# A helical minibinder against a PaaR repeat-containing protein

The binder covered a surface of the target, a PaaR repeat-containing protein, made of short strands and the proline-rich loops around them. The sequence shown may be one domain of that protein. All structures and outcomes here were computed, so each verdict reflects a predicted interface and no measured affinity.

Target sequence: MGNPALVAGDKINGTCPGHQVPSGSGTAPAGPLPFSAPISQGTIATVLIGGKPAAVVGSSGFNTPPHAGIVDPPFASPTSQVGRITIGSPTVLIGGQMAATTRSQAAMCATPAPACGPGVPTVLVG

Starting binder sequence: SWEKEFEKLMKEFEEIQKRLFLKYRKKGLSEKELEKEMEKLMKKFEKRMEKHGFPEREKEFFMKMLEELKEYIKEAMEEKKKEQ

Structure prediction before any mutation:
């Protein structure tokens, strides 16, 4: 069984549930905030899939647009709002790391992210 | 700081994932061996996170990732048995 391979530009998407905003002298929950990080770092530039560098475990991107107004460390800094592929293909290595697919597990601001995609539908990885 | 240790644990998780998948593919793992290996890893990660003062959310994140990795390897093991 195969799933589309992920490449640079594919997105790690979800809704972050646990951020904090200022409230009085302390903080309060922000409520769910949308997260979308195009993969831009840690791809394998020497392996192109659909003309773009392949993504692997450890590939990452920054939430775009960043969550505004949150204060919970480290995520108050926009560059700390990272999407990252965490669990990849059990069968395929690219550049010495497990390949990323639309079924791969990912994180968004240290919370599990439910979706990665769209991937390259003509290239399926197990 | 716990933030620096977080990055170290992420890197360790990535390498452990590769080692376990390669081990199961080349030699096979029994379900009991996998359970023991994962139990040791979970205790190791939990101890390091407690030692370095990780917030509860980040501790839960790593423990969930380790459980999910275990489940993925189990699924791969079951799929391989069906092919044989």
């Amino acid at each position: 069984m195969g799933n589309p391979a992920l490449v640079a530009g594919d997105k790690i998407n979800g809704t972050c549930p646990g951020h904090q905003v200022p409230s009085g002298s302390g903080t309060a929950p922000a409520g769910p905030l949308p997260f979308s990080a195009p993969i831009s770092q840690g791809t394998i530039a020497t392996v192109l899939i659909g003309g773009k560098p392949a993504a692997v475990v450890g590939s990452s991107g920054f939430n775009t647009p960043p969550h505004a107004g949150i204060v919970d460390p480290p995520f108050a800094s926009p560059t700390s709002q990272v999407g990252r592929i965490t669990i990849g293909s059990p069968t395929v290595l690219i550049g010495g790391q497990m390949a990323a697919t639309t079924r791969s597990q990912a994180a968004m601001c240290a919370t599990p992210a439910p979706a990665c995609g769209p991937g390259v539908p003509t290239v399926l990885v197990g | 700081s716990w933030e620096k240790e977080f990055e170290k644990l992420m890197k360790e998780f990535e390498e452990i994932q590769k080692r376990l998948f390669l081990k199961y593919r080349k030699k096979g793992l029994s379900e009991k061996e996998l359970e023991k290996e994962m139990e040791k890893l979970m205790k190791k990660f939990e101890k390091r996170m407690e030692k370095h003062g990780f917030p509860e959310r980040e501790k839960e994140f790593f423990m969930k990732m380790l459980e999910e990795l275990k489940e993925y390897i189990k699924e791969a093991m079951e799929e391989k048995k069906k092919e044989q």

The 84-residue binder met the target through helices 1 and 3. Each mutant carried one mutation in the binder and was compared with the reference, the best design up to that point.

## Helix 1 along the central strand

Q17E placed a charge on binder Gln17, which had hydrogen-bonded to the backbone of target Thr86 and Gly88 and packed against Ile87 and Met98. The mutant was far inferior by the score. It could not be placed on the target with confidence. Glutamate has nearly the shape of glutamine but cannot donate a hydrogen bond, so the amide itself probably mattered.

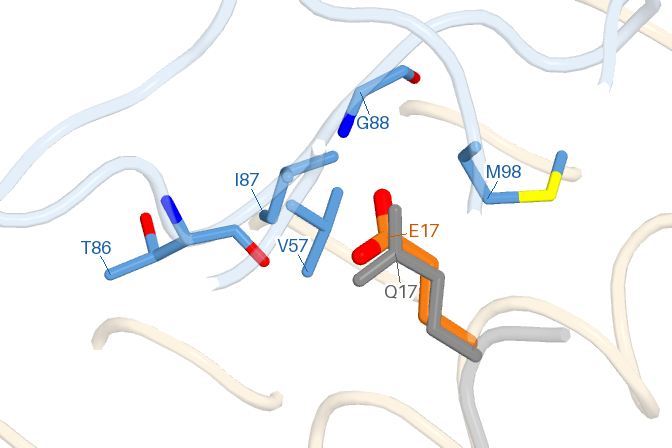
Q17E laid onto the earlier design's pose near target Thr86, Ile87, Gly88 and Met98, with the old side chain gray, the new one orange and target residues blue. Only one of the repeated predictions is pictured each time, with dashes for its possible hydrogen bonds; the discussion ignores those that don't recur across predictions.

Q17V replaced the same backbone-bonding glutamine with a short, branched hydrophobe. This was predicted to diminish binding sharply. Again no reliable pose emerged, suggesting that nonpolar bulk could not substitute for the amide's reach and hydrogen bonds.

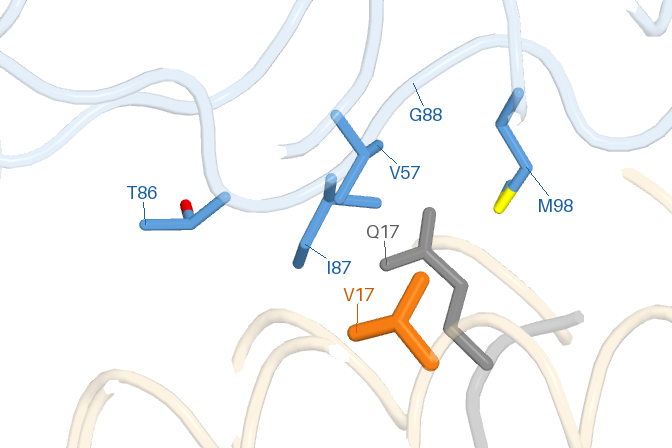
Q17V beside target Val57, Thr86, Ile87, Gly88 and Met98.

One turn along the helix, F21L removed the aromatic ring that rested on target Pro90 and Met98. The mutant was expected to be a weaker binder. Its position on the target was uncertain, but proline and methionine both pack well against aromatic faces, which leucine lacks.

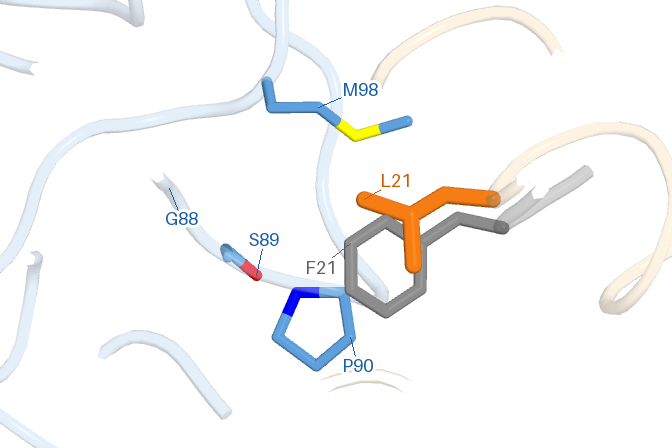
F21L near target Pro90 and Met98.

F13N exchanged a ring lying against target Ile87 for a small amide. The mutation was predicted to be neutral and was not kept. The new asparagine hydrogen-bonded to the backbone of target Thr86, while binder Lys64 lost its contact with target Pro112. The added bond may have roughly offset the lost packing.

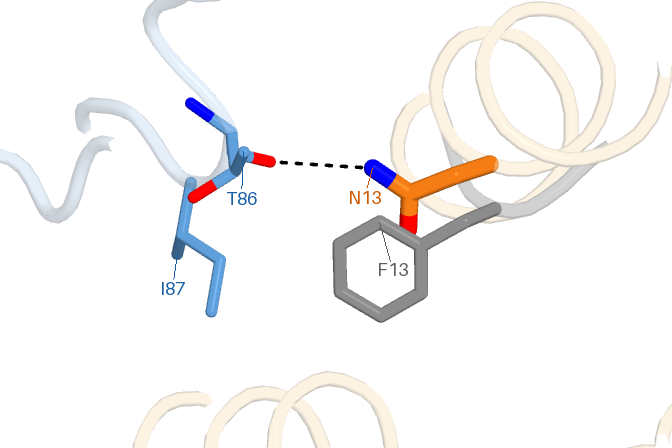
F13N next to target Thr86 and Ile87.

## Helix 3 against the loops

F61E substituted an acid for binder Phe61, which sat on target Ala107, Ala110 and Thr111. It was predicted to be strongly deleterious. No dependable complex was modelled. This largely nonpolar patch probably suited a plain hydrocarbon ring and offered little to compensate a buried charge.

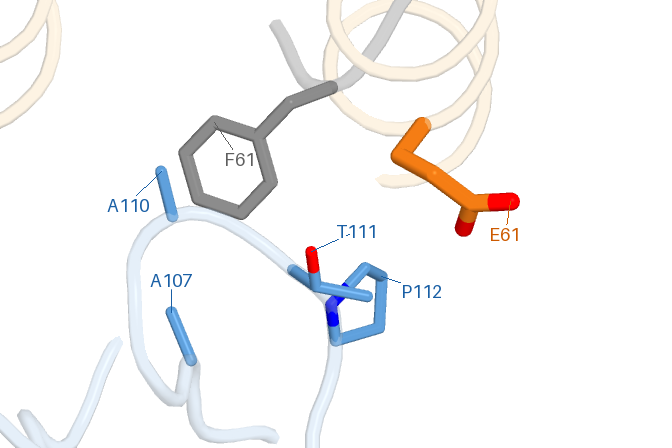
F61E with target Ala107, Ala110, Thr111 and Pro112.

F61Y kept the ring on that patch and added a hydroxyl. The mutant was inferior by the score, though less so than F61E. Its pose was also unresolved. The site may have lacked either room or a bonding partner for even one polar group.

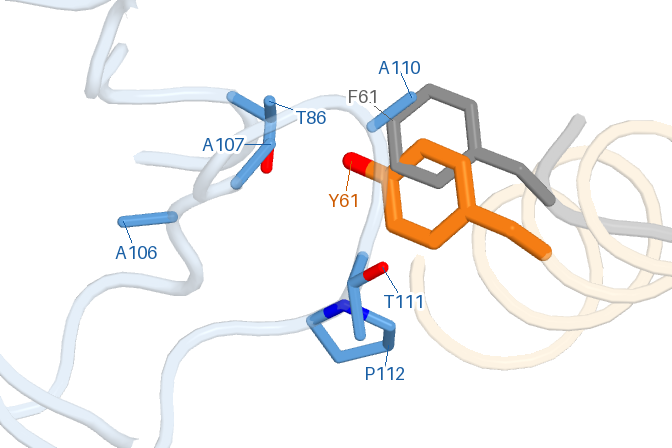
F61Y among target Thr86, Ala107, Ala110, Thr111 and Pro112.

Binder Arg57 formed a salt bridge with target Asp72, hydrogen-bonded to the backbone of Gly18 and leaned on Phe75; R57Y made it aromatic. The change was predicted to diminish binding. Tyrosine only grazed target Ala110, and the loss of the arginine's polar links was the likely cost.

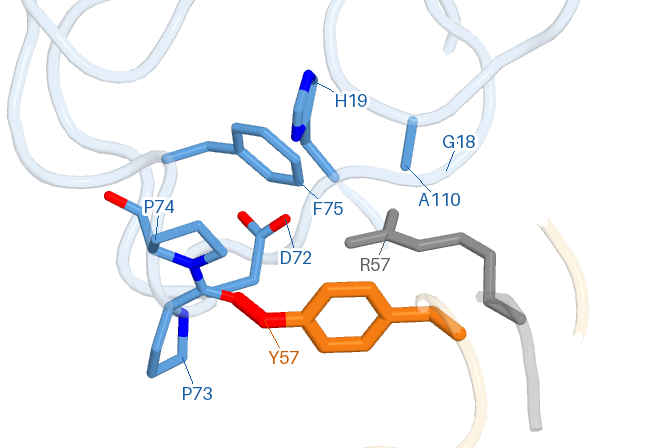
R57Y near target Gly18, Asp72, Phe75 and Ala110.

## Either side of target Ile87

Q17K put a long, positive side chain in place of the glutamine bonded to the backbone of target Thr86 and Gly88. This mutant was expected to be a much weaker binder. It yielded no trustworthy pose. With an acid, a hydrophobe and a base all faring badly, the site appeared to need a neutral group able both to donate and to accept hydrogen bonds.

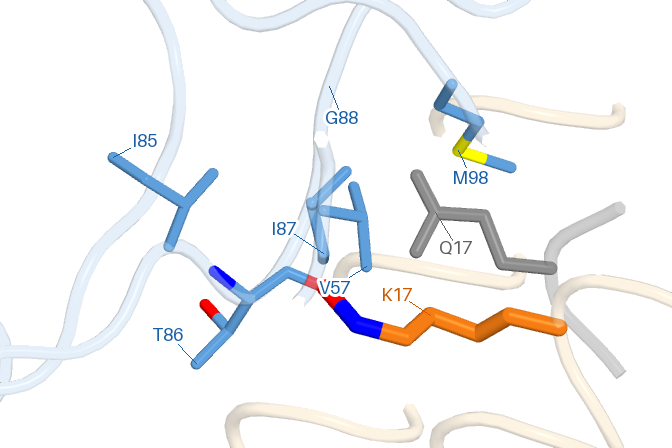
Q17K beside target Val57, Thr86, Ile87, Gly88 and Met98.

On helix 3, Y72K replaced a tyrosine that packed against target Ile87. The mutant was superior by the score and became the reference. Lysine retained the Ile87 contact and also reached target Gln105. Elsewhere, binder Gln17 gained packing on target Val57, and binder Arg57 added a hydrogen bond to the backbone of target Pro73 and a contact with Ala110. The slimmer, flexible chain may have let both helices settle more closely.

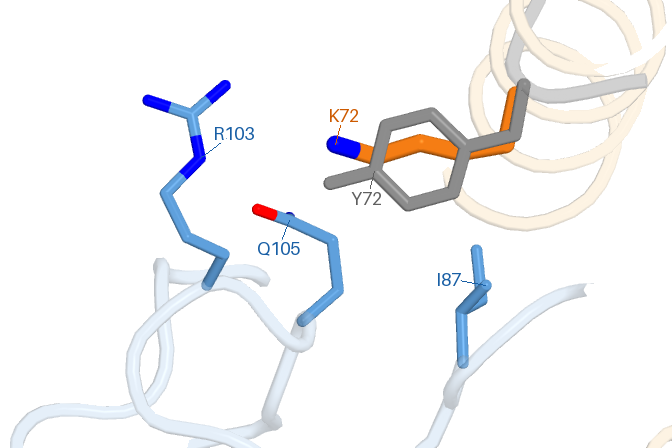
Y72K with target Ile87, Arg103 and Gln105.

## The salt bridges and the Pro90 patch

R57K preserved the charge of binder Arg57, which now engaged target Asp72, the backbone of Gly18 and Pro73, and the surfaces of Phe75 and Ala110. It was predicted to be deleterious. Lysine merely brushed target Gly18, and packing was lost between binder Phe13 and target Thr86 and between binder Glu58 and target Ala110. Charge alone seemed insufficient without arginine's longer reach and forked guanidinium group.

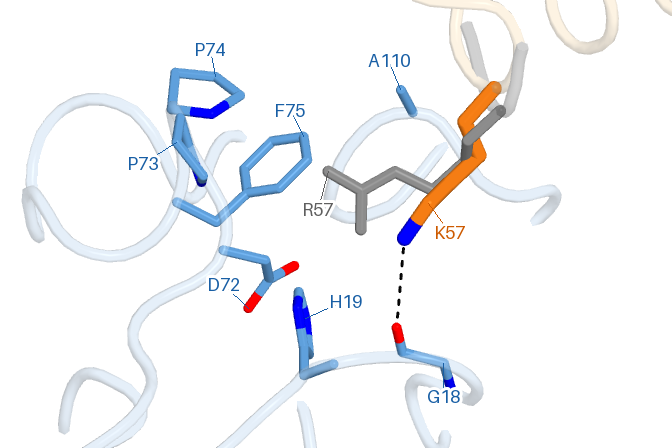
R57K near target Gly18, Asp72, Pro73, Phe75 and Ala110.

R57A cut the same arginine, with its salt bridge and backbone bonds, down to a methyl group. A large drop in binding was predicted. Alanine made no persistent contact with the target, presumably because it was too short to span the gap.

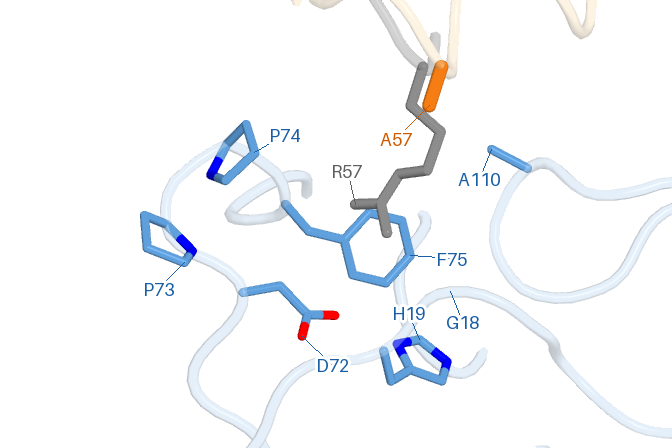
R57A opposite target Gly18, Asp72, Pro73 and Phe75.

M10E introduced an acid where binder Met10 lay against target Arg84. The mutant was expected to bind more weakly. Glu10 did form a salt bridge with Arg84, but binder Glu7 lost its own, and binder Phe13 and Gln17 lost packing on target Thr86 and Val57, respectively. Target Arg84 already had acidic partners in binder Glu7 and Glu14, so another probably competed with them.

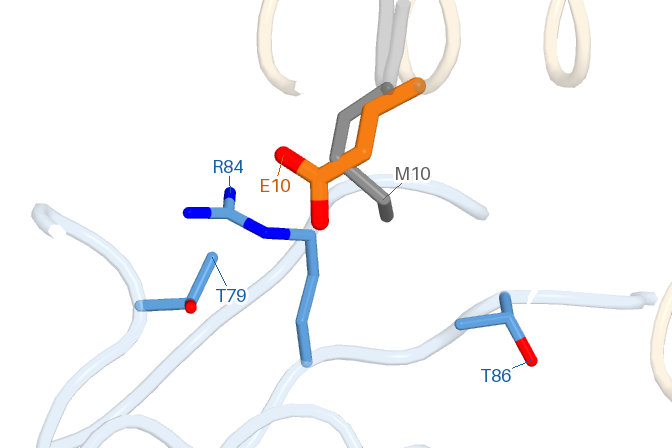
M10E beside target Thr79, Arg84 and Thr86.

F21H set a smaller, polar ring in place of the phenylalanine on target Pro90 and Met98. It was inferior by the score. Histidine touched both residues, so the contacts alone did not explain the result; a poorer hydrophobic match was a plausible cause.

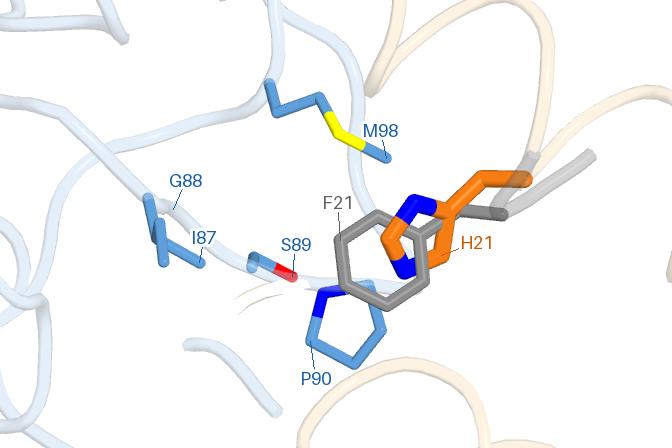
F21H near target Ile87, Pro90 and Met98.

R57Q offered a neutral amide in place of the arginine paired with target Asp72 and the nearby backbone. The mutation was predicted to diminish binding. Glutamine made only glancing contact with target Gly18, Ala110 and Thr111. Like the other replacements, it apparently could not combine length, charge and multiple hydrogen bonds as arginine did.

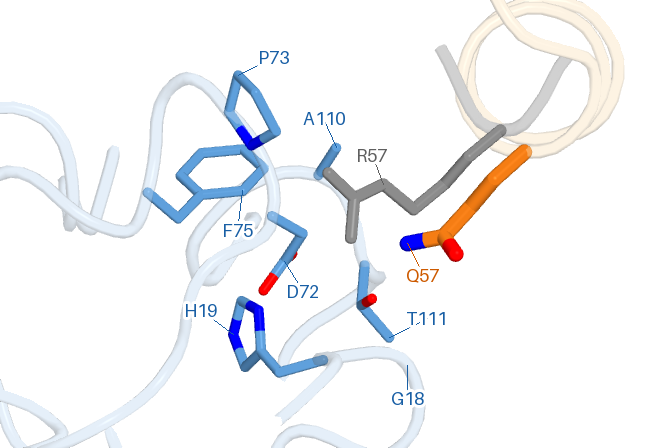
R57Q with target Gly18, Asp72, Ala110 and Thr111.

F21W enlarged the ring that covered target Pro90 and Met98. The mutant was far inferior by the score. No convincing pose was obtained. The indole may have been too bulky to fit while neighboring binder Gln17 stayed against the target backbone.

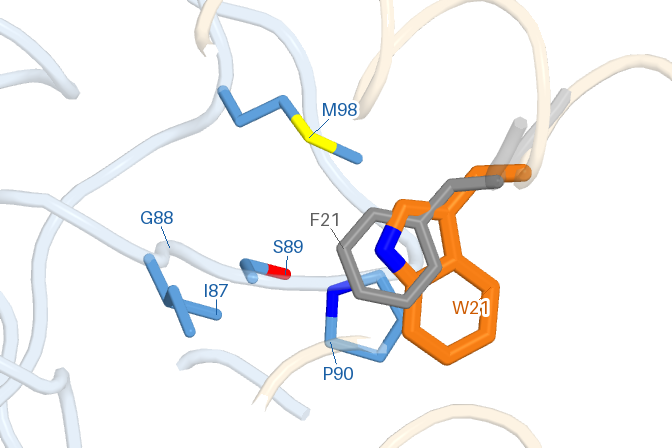
F21W beside target Ile87, Gly88, Pro90 and Met98.

F21L was then tested in the Y72K background, again removing the ring from target Pro90 and Met98. It was predicted to be deleterious, as before. This time leucine was seen packing on both residues, although binder Lys18 lost contact with target Leu93. Taken together, the substitutions suggested a preference for a flat, nonpolar side chain of phenylalanine's size.

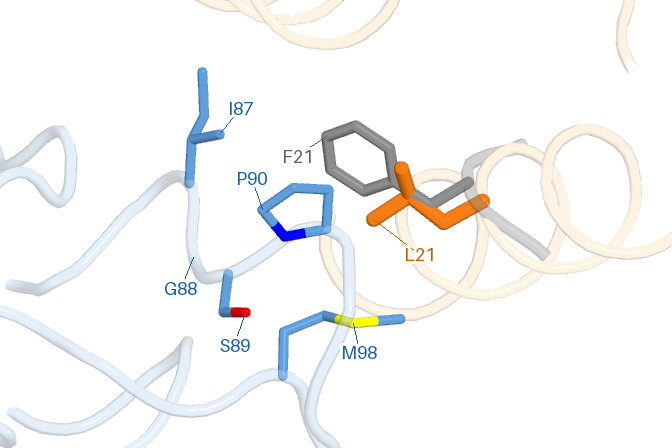
F21L with target Ile87, Pro90 and Met98.

## Around target Gln105 and Thr79

E68I placed a branched hydrophobe on helix 3, where binder Glu68 had made only marginal contact with target Ile87 and Gln105. The mutation was predicted to boost binding, and this mutant became the reference. Isoleucine packed against target Ile87, Gln105 and Pro112. Binder Met65 also reached target Gln105, and binder Lys72 hydrogen-bonded to the backbone of target Arg103, while binder Lys18 lost contact with target Leu93. The gain probably came from filling a mostly nonpolar space that the acid had used poorly.

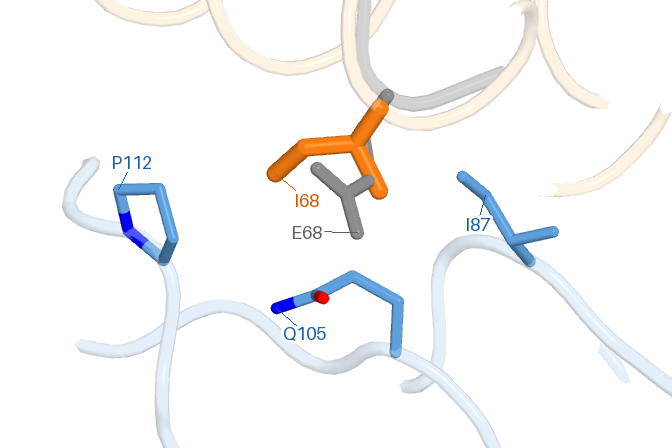
E68I among target Ile87, Gln105 and Pro112.

Near the start of helix 1, F6M replaced a ring that lay on target Thr79 in the reference. The mutant was expected to be a weaker binder and was set aside. Methionine held no lasting contact with the target, perhaps because a narrow, flexible chain covered this loop less well than a rigid ring.

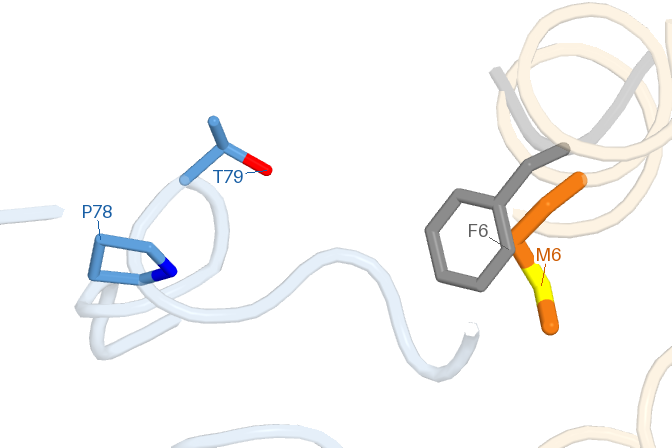
F6M near target Pro78 and Thr79.

## The complete interface

The best design carried Y72K and E68I. It was far superior to the starting binder by the score, and its interface was predicted with confidence.

Final binder sequence: SWEKEFEKLMKEFEEIQKRLFLKYRKKGLSEKELEKEMEKLMKKFEKRMEKHGFPEREKEFFMKMLEILKEKIKEAMEEKKKEQ

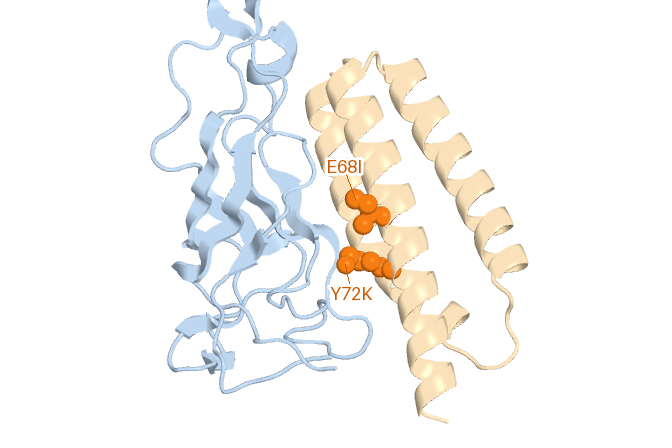
The whole final complex, with the target pale blue, the binder pale orange and the side chains that differ from the start as orange spheres.

## What the predictions favored on this target

The predictions favored a binder that surrounded target Ile87 with side chains from both helices while bonding to the exposed backbone beside it. Binder position 17 called for glutamine, directed at target Thr86 and Gly88. Position 57 called for arginine, which in the final model paired with target Asp72 and bonded to the backbone of Pro17 and Cys109.

Phenylalanine was preferred at binder position 21, over target Pro90 and Met98, and at position 61, over target Ala107 and Ala110. It also outperformed methionine at position 6. On helix 3, the predictions favored isoleucine over glutamate at position 68, and lysine over tyrosine at position 72, both packing on target Ile87. Position 13 tolerated a small amide that bonded to the target backbone.

The changes to avoid, by these predictions, were replacing binder Gln17 or Arg57 even with close relatives, making the rings at positions 21 and 61 larger or more polar, giving up those rings, and crowding another acid around target Arg84.